The target is bacterial dihydrofolate reductase.

Target sequence: MSELPSKPISLIVAMGTGRVIGNQGEIPWRLPADLAHFKKTTMGQPIVMGRKTWESIGRPLPGRRNIVLSRSEMSAEGVECFTSVDEVLESCSADEGEIFVIGGGEIYSLFLSLAQKVHLTEVEGDFQGDAFFPELPAGEWKEVSRVTRPADAKNPHICHFLLLERC

Starting minibinder: SDYEIDPDMPIPDIEENFVIQVMLLTQGYTSPEIEELRAKQNAKMKELLADPNVTKEQIYALMNAFMREFRRIAQ

Backbone model:
Amino acid sequence: MSELPSKPISLIVAMGTGRVIGNQGEIPWRLPADLAHFKKTTMGQPIVMGRKTWESIGRPLPGRRNIVLSRSEMSAEGVECFTSVDEVLESCSADEGEIFVIGGGEIYSLFLSLAQKVHLTEVEGDFQGDAFFPELPAGEWKEVSRVTRPADAKNPHICHFLLLERC
Amino acid sequence: SDYEIDPDMPIPDIEENFVIQVMLLTQGYTSPEIEELRAKQNAKMKELLADPNVTKEQIYALMNAFMREFRRIAQ
């Protein structure tokens, strides 16, 4: 436990039933409420992503330090690039608040053992999937809050906004 | 299906929501065709956002064109 950073590392993820986070490059849902939740939760805090995620968005998300972790050295306008988890943690050592790991799947796996929190959106539905959020070890995580948002015309799936904390 | 125009949402928020949506789409999938599509869409979006006369209709048209092509490639 002495290896845990002084600043909380949080994972933030939206997933369907069975930990689905994607299917052949298509997300089976569109949920403006989840996008708003992501923005509100991460605003003003460092966000950490893998190279593939960076390449898919191609522009820094405003109002946040955008950090890209890649095994190969890289640079891009508006982002900070590092080649190791330790470098990322060192770069955030003076920051207050949380560090948000936003994916993809490989990056979630790298940070899972260090994470203190998971901001989890559960999207109700029967979704096909070929990309998954890592399984959380049994007994290590506790649900500390849950806000359920009913479906509506713009958000056609029920969403549960969960906060999980490491026990 | 196509994004419908939200008359109450400012263009910067519309664009950020779209970037986040694309991030979610690509967490488990990418290809050279998707990368090329992203690069073209990013360049066109940057051009639109630099235009002081940009309209929501133009932004949504670009977003919807991207999503139609993304779905075609990802089949």

All structures and effects on binding described here are predicted by a model, and none is measured in the laboratory.

Step 1. Binder A74, in helix 3, only grazes target Q24. What does the mutation A74L do?

Result: The variant is about level by the score, so the starting design remains the running best. Leucine reaches target G25 and E26, but covering this patch of loop apparently adds little.

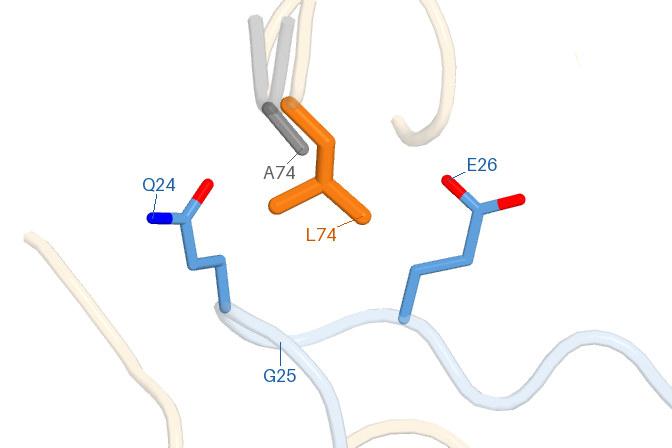
A74L beside target Q24, G25 and E26, with the old side chain in gray, the new one in orange and target residues in blue. Dashes in these pictures mark polar contacts in a single prediction; the description keeps to bonds found in a majority of the models.

Step 2. In helix 2, binder R38 rests against target S56 and I57 and hydrogen bonds to their backbone. How does R38Y compare?

Result: It is far superior by the score and becomes the running best. Tyrosine lies against target S56 without those hydrogen bonds, and binder V22 now meets S56 too. A stiff, neutral ring may seat the helices here better than a flexible, charged arginine.

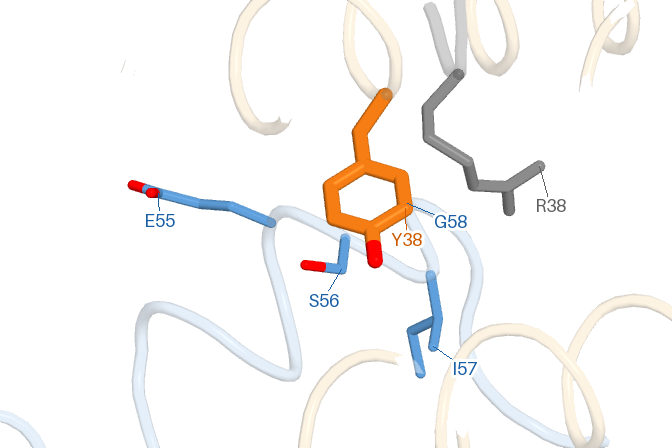
R38Y with target E55, S56, I57 and G58.

Step 3. Binder D13, in helix 1, has no lasting target contact in the running best. What follows from lengthening it with D13E?

Result: The mutation is predicted to diminish binding and is dropped. Glutamate forms a salt bridge with target K39, but binder V19 leaves target L61 and other contacts shift. The new charge pair may not repay that rearrangement.

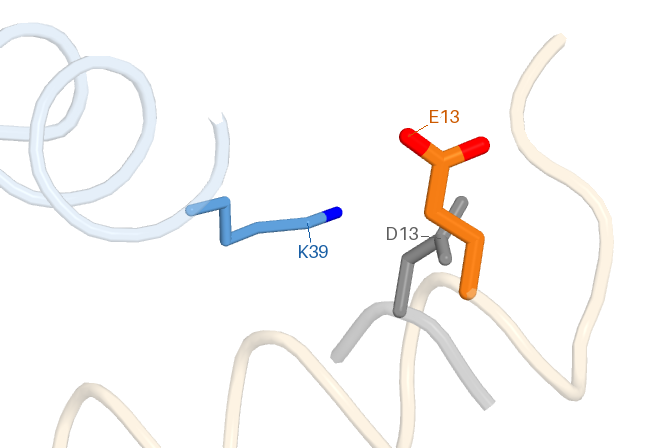
D13E with target K39.

Step 4. Binder I20, in helix 1, nestles against target L35, F38 and K39. Binder loop residue Y29 hydrogen bonds to target D130 and the backbone of N23 through G25, while binder R71, in helix 3, pairs with target E26. How do I20W, Y29S and R71Q fare together?

Result: The variant is far inferior by the score and is set aside. The model cannot place it reliably on the target. Tryptophan may be too bulky, serine too short, or the lost charge important, but these effects cannot be separated.

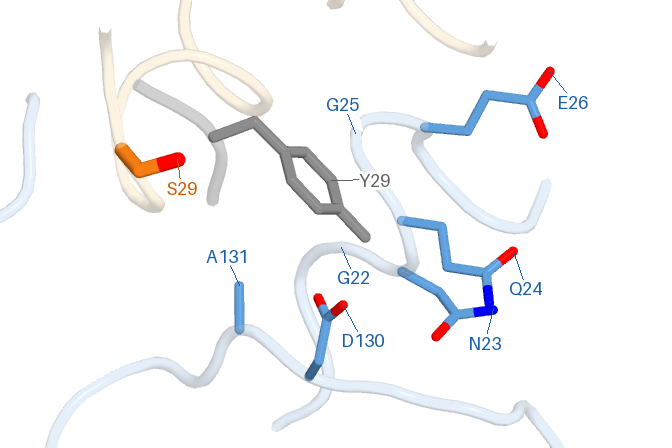
Y29S with target G22 through E26, D130 and A131.

Step 5. Binder M23, in helix 1, sits among target F38, T53, I57 and I102. Binder F70, in helix 3, covers target G25, and the binder's terminal Q75 touches target Q24. What happens with M23Y, F70T and Q75N?

Result: Together they are predicted to diminish binding greatly, and the running best stands. Y23 hydrogen bonds to the target backbone at I102 but loses I57, while the smaller T70 and N75 only skim the target loop. Poorer packing at any of these sites could be responsible.

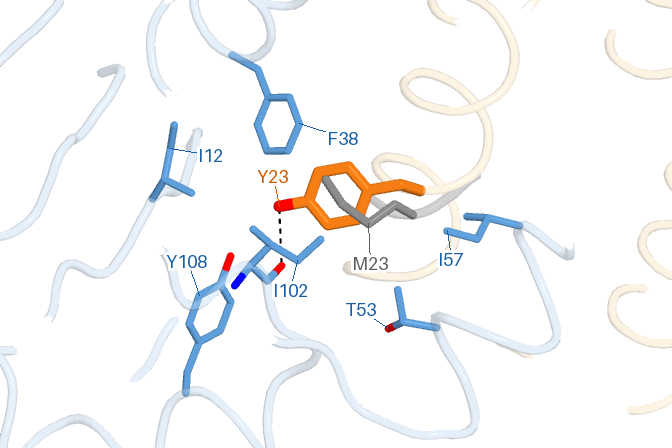
M23Y with target F38, T53, I57 and I102.

Step 6. Binder L49, in helix 2, makes glancing contact with target R59. What is the effect of L49D?

Result: By the score, the variant is inferior, so leucine stays. Aspartate does form a salt bridge with target R59, but binder E15 stops packing against that arginine. The acids may compete for one partner, and an exposed salt bridge often gains little over contact with water.

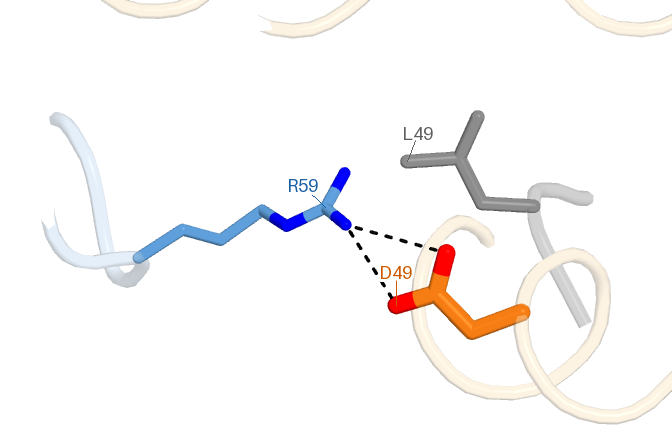
L49D with target R59.

Step 7. Binder Q41, in helix 2, has no consistent partner on the target. What does Q41K change?

Result: Predicted binding is essentially unchanged, and so is the running best. Lysine hydrogen bonds to the backbone of target S56, while packing is gained in some places and lost in others. These changes may cancel.

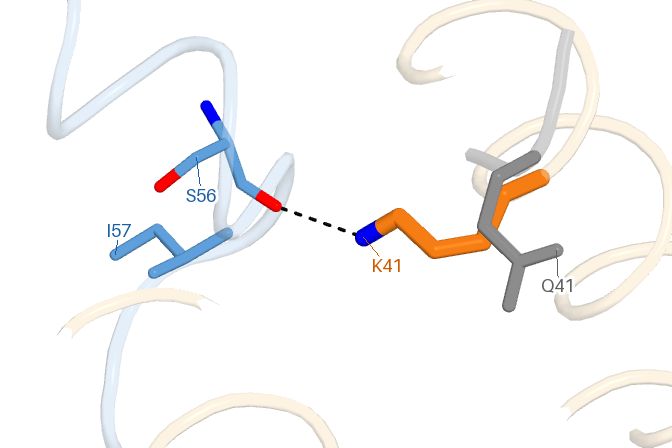
Q41K with target S56 and I57.

Step 8. Binder M23 still occupies the largely nonpolar pocket of target F38, T53, I57 and I102. How does M23Y fare alone?

Result: It is inferior by the score and is not kept. Tyrosine retains target F38 and I102 and hydrogen bonds to the latter's backbone, but gives up T53 and I57. Flexible methionine probably fits the pocket better than a flat ring. The larger drop in step 5 suggests that F70T, Q75N or both add a cost there.

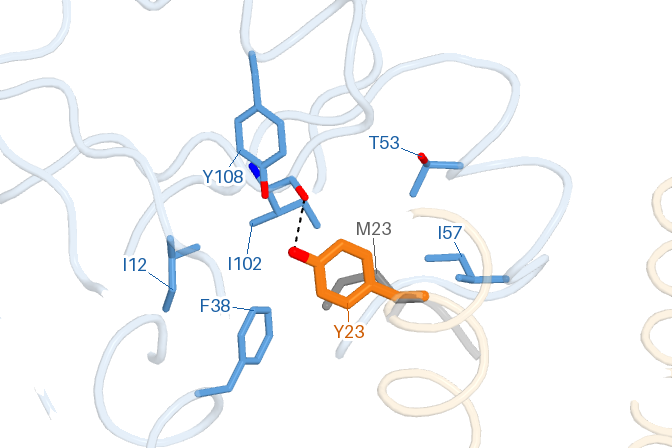
M23Y with target I12, F38, T53, I57, I102 and Y108.

Step 9. Binder T26, in helix 1, leans on target S56. Where does T26Q leave the design?

Result: The two designs are roughly tied by the score, so the running best holds. Glutamine keeps the contact with target S56 and extends to T53, packing and hydrogen bonding there. The cost of ordering a long polar side chain and stripping its water may offset the gain.

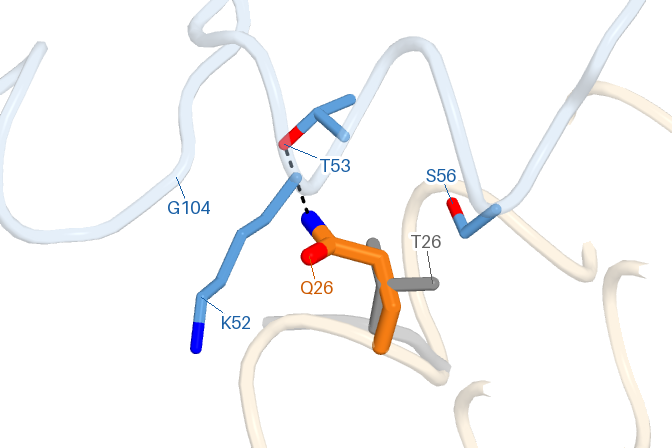
T26Q with target K52, T53, S56 and G104.

Step 10. From the loop after helix 1, binder Y29 lies against target G22, N23, G25 and D130, with hydrogen bonds to D130 and the backbone of N23 through G25. What does Y29P do?

Result: Proline is predicted to diminish binding, and tyrosine is retained. P29 only brushes the target, and binder Q27 loses its hydrogen bond to the backbone of target I102. The likely cause is that proline has neither the reach nor the hydrogen bond donors of tyrosine.

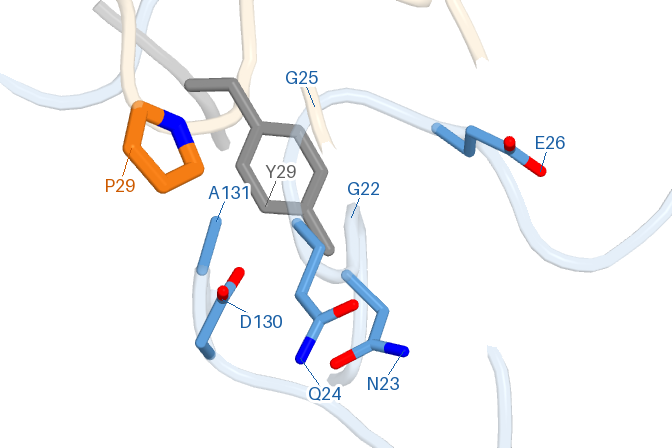
Y29P with target G22 through E26, D130 and A131.

Step 11. Binder Y3, in the N-terminal loop, rests on target R30. How does Y3E compare?

Result: The variant is far inferior by the score and is discarded. Glutamate makes a salt bridge with target R30, but the ring's packing is gone, as is a backbone hydrogen bond between binder D2 and that arginine. A broad aromatic surface seems to serve better here than an opposite charge.

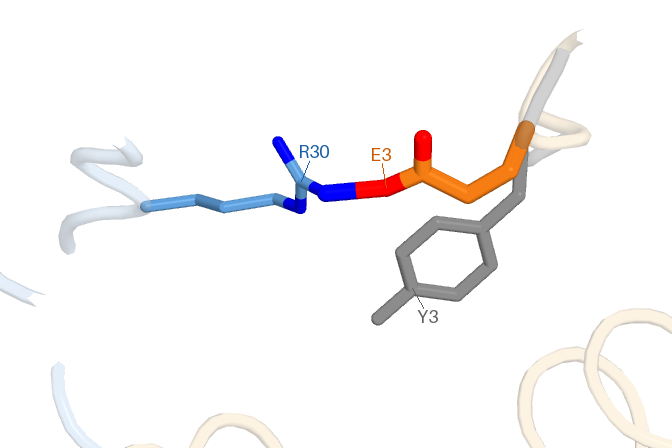
Y3E with target R30, the old binder superimposed on the new pose.

Step 12. In helix 1, binder V19 contacts target I57 and L61, and binder L24 contacts target I27. Binder Q41, in helix 2, has no regular contact. What comes of combining V19Q, L24R and Q41K?

Result: The combination is predicted to boost binding, and all three mutations join R38Y in the running best. Q19 preserves valine's contacts and adds a hydrogen bond to the backbone of target R59. R24 touches target A14 and forms a salt bridge with target D34, while K41 hydrogen bonds to the backbone of target S56. Since Q41K alone is neutral, the gain probably involves V19Q, L24R or both, though neither is tested separately.

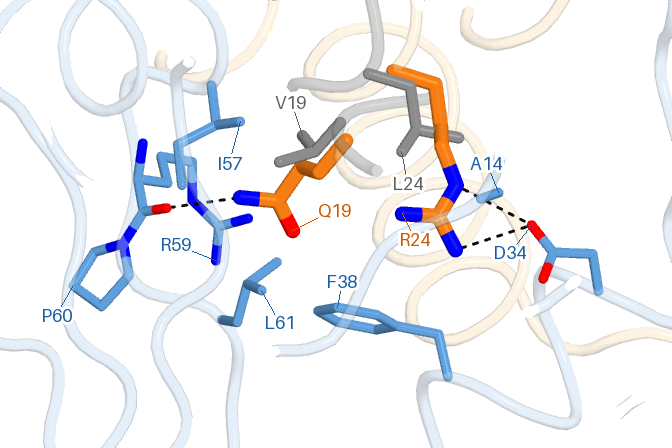
V19Q and L24R with target A14, D34, I57, R59 and L61.

Step 13. Binder K41 now donates a hydrogen bond to the backbone of target S56. What happens when K41E reverses its charge?

Result: Glutamate is inferior by the score, so lysine is carried forward. E41 finds no stable partner, although binder N42 takes up a hydrogen bond to the same target residue. With glutamine and lysine about equal earlier, the trouble is plausibly negative charge near the target's backbone carbonyls, more than the lost bond.

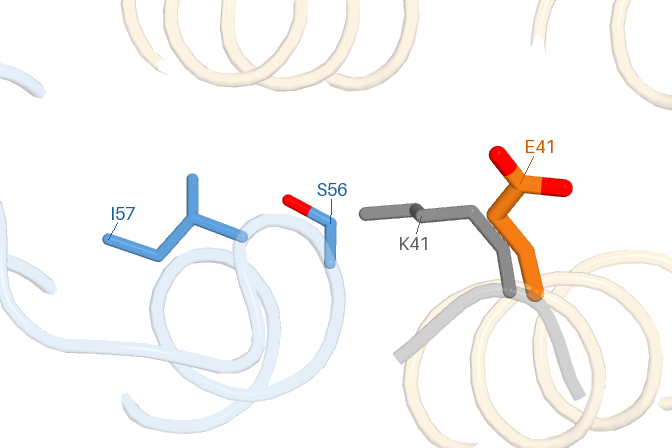
K41E with target S56 and I57.

Step 14. In the running best, binder T26 both touches target S56 and hydrogen bonds to it. What is the effect of T26A?

Result: The mutation is predicted to boost binding and enters the running best. Alanine hardly reaches target S56, but binder Q19 gains a hydrogen bond to the backbone of target I57, and binder Q21 and Y29 meet target L35 and G22, respectively. Local contacts do not explain the gain; alanine's small size and preference for helices may help helix 1 settle.

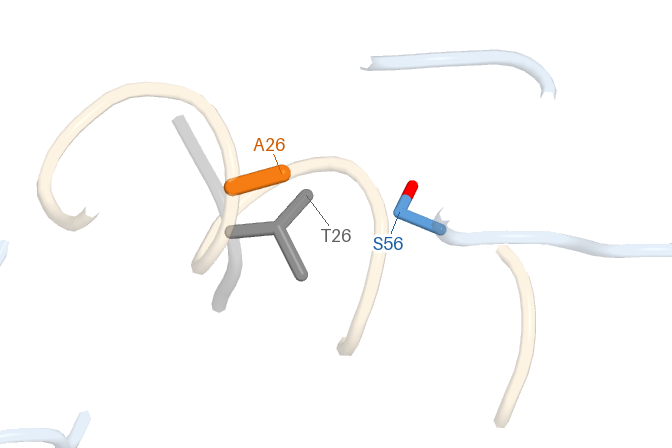
T26A with target S56.

Step 15. The binder's N-terminal S1 makes backbone hydrogen bonds with target E26 and R30. Binder L25, in helix 1, lies against target E26 and I27, and binder F70, in helix 3, against target G25. How do S1N, L25P and F70G fare together?

Result: They are predicted to diminish binding sharply and are rejected. No dependable binding arrangement emerges. Proline and glycine both tend to destabilize helices, so damage to the fold is plausible, but no single mutation can be blamed.

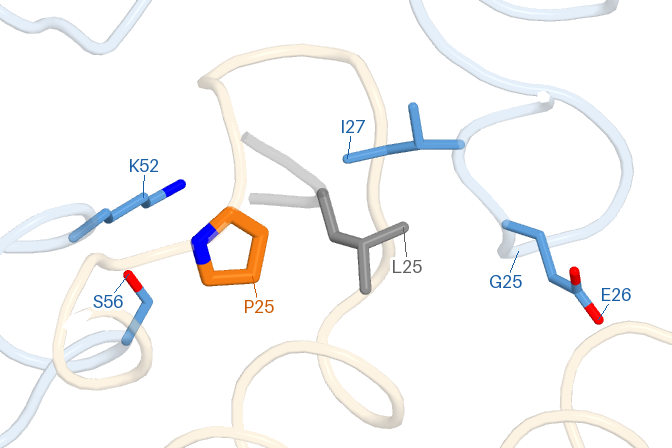
L25P with target G25, E26 and I27, the variant superimposed on the earlier design's pose.

Step 16. Binder E16, in helix 1, sits against target K39 and P62 and forms a salt bridge with target R64. What does E16K do?

Result: By the score it is far inferior, leaving the running best in place. The binder's position on the target becomes uncertain. Lysine cannot pair with target R64 and is probably repelled by both that residue and target K39.

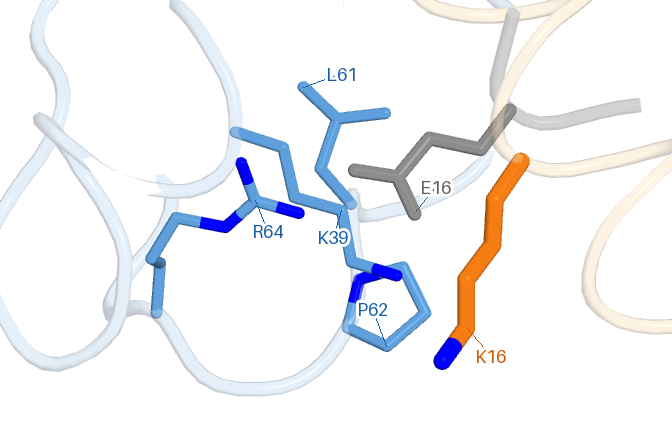
E16K with target K39, L61, P62 and R64.

Step 17. Binder E16 has the same partners, target K39, P62 and R64. How does E16D, with the same charge on a shorter side chain, compare?

Result: Aspartate is predicted to diminish binding greatly, so glutamate stays. D16 keeps those partners and the salt bridge, while binder Q21 loses target L35 and binder Y29 loses its hydrogen bond to the backbone of target G25. The shorter reach may pull helix 1 out of position, though the contacts do not fully explain so large a drop.

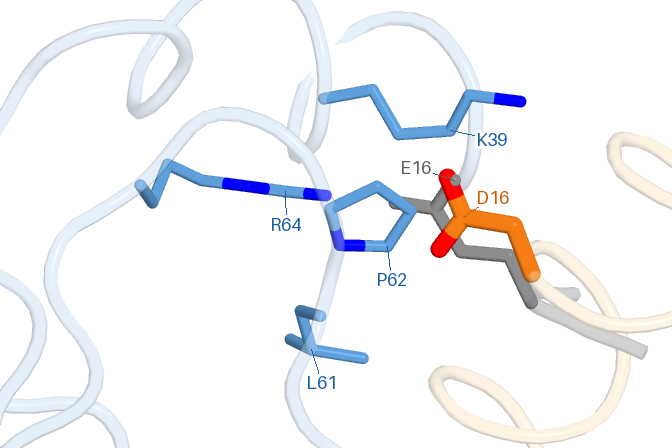
E16D with target K39, L61, P62 and R64.

The best design overall carries V19Q, L24R, T26A, R38Y and Q41K. It is far superior to the start by the score, and its interface is predicted with confidence.

Final sequence: SDYEIDPDMPIPDIEENFQIQVMRLAQGYTSPEIEELYAKKNAKMKELLADPNVTKEQIYALMNAFMREFRRIAQ

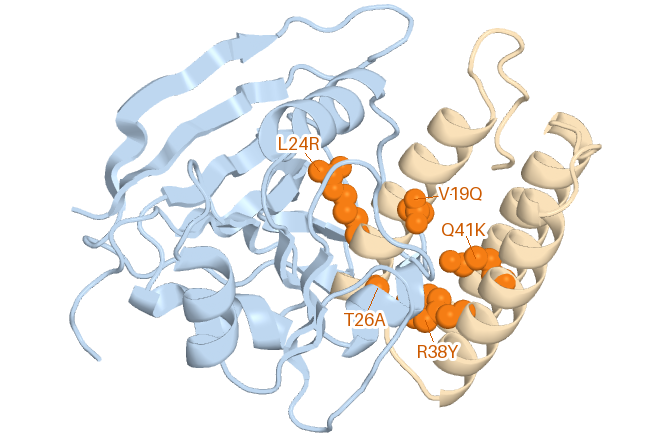
The final complex, with the target in pale blue, the binder in pale orange and side chains that differ from the start as orange spheres.

The predictions favor a binder whose helix 1 carries most of the interface. It needs glutamate at position 16 to pair with target R64, and flexible, nonpolar methionine at 23 against target F38, T53 and I102. Alanine is preferred at 26. Glutamine at 19, bonding to the target backbone, and arginine at 24, pairing with target D34, are favored as a set with lysine at 41. Binder I20 and L25 supply nonpolar packing, though their individual importance is untested.

Around that helix, the predictions favor tyrosines: binder Y3 on target R30, binder Y29 at target G22 through G25 and D130, and binder Y38 on target E55 and S56. They disfavor acids at binder positions 3, 41 and 49, a longer acid at 13, a shorter or positive side chain at 16, tyrosine at 23, proline at 29 and probably helix breakers within the helices. An added salt bridge or hydrogen bond is not enough to boost predicted binding; the side chain also has to fit the surface it meets.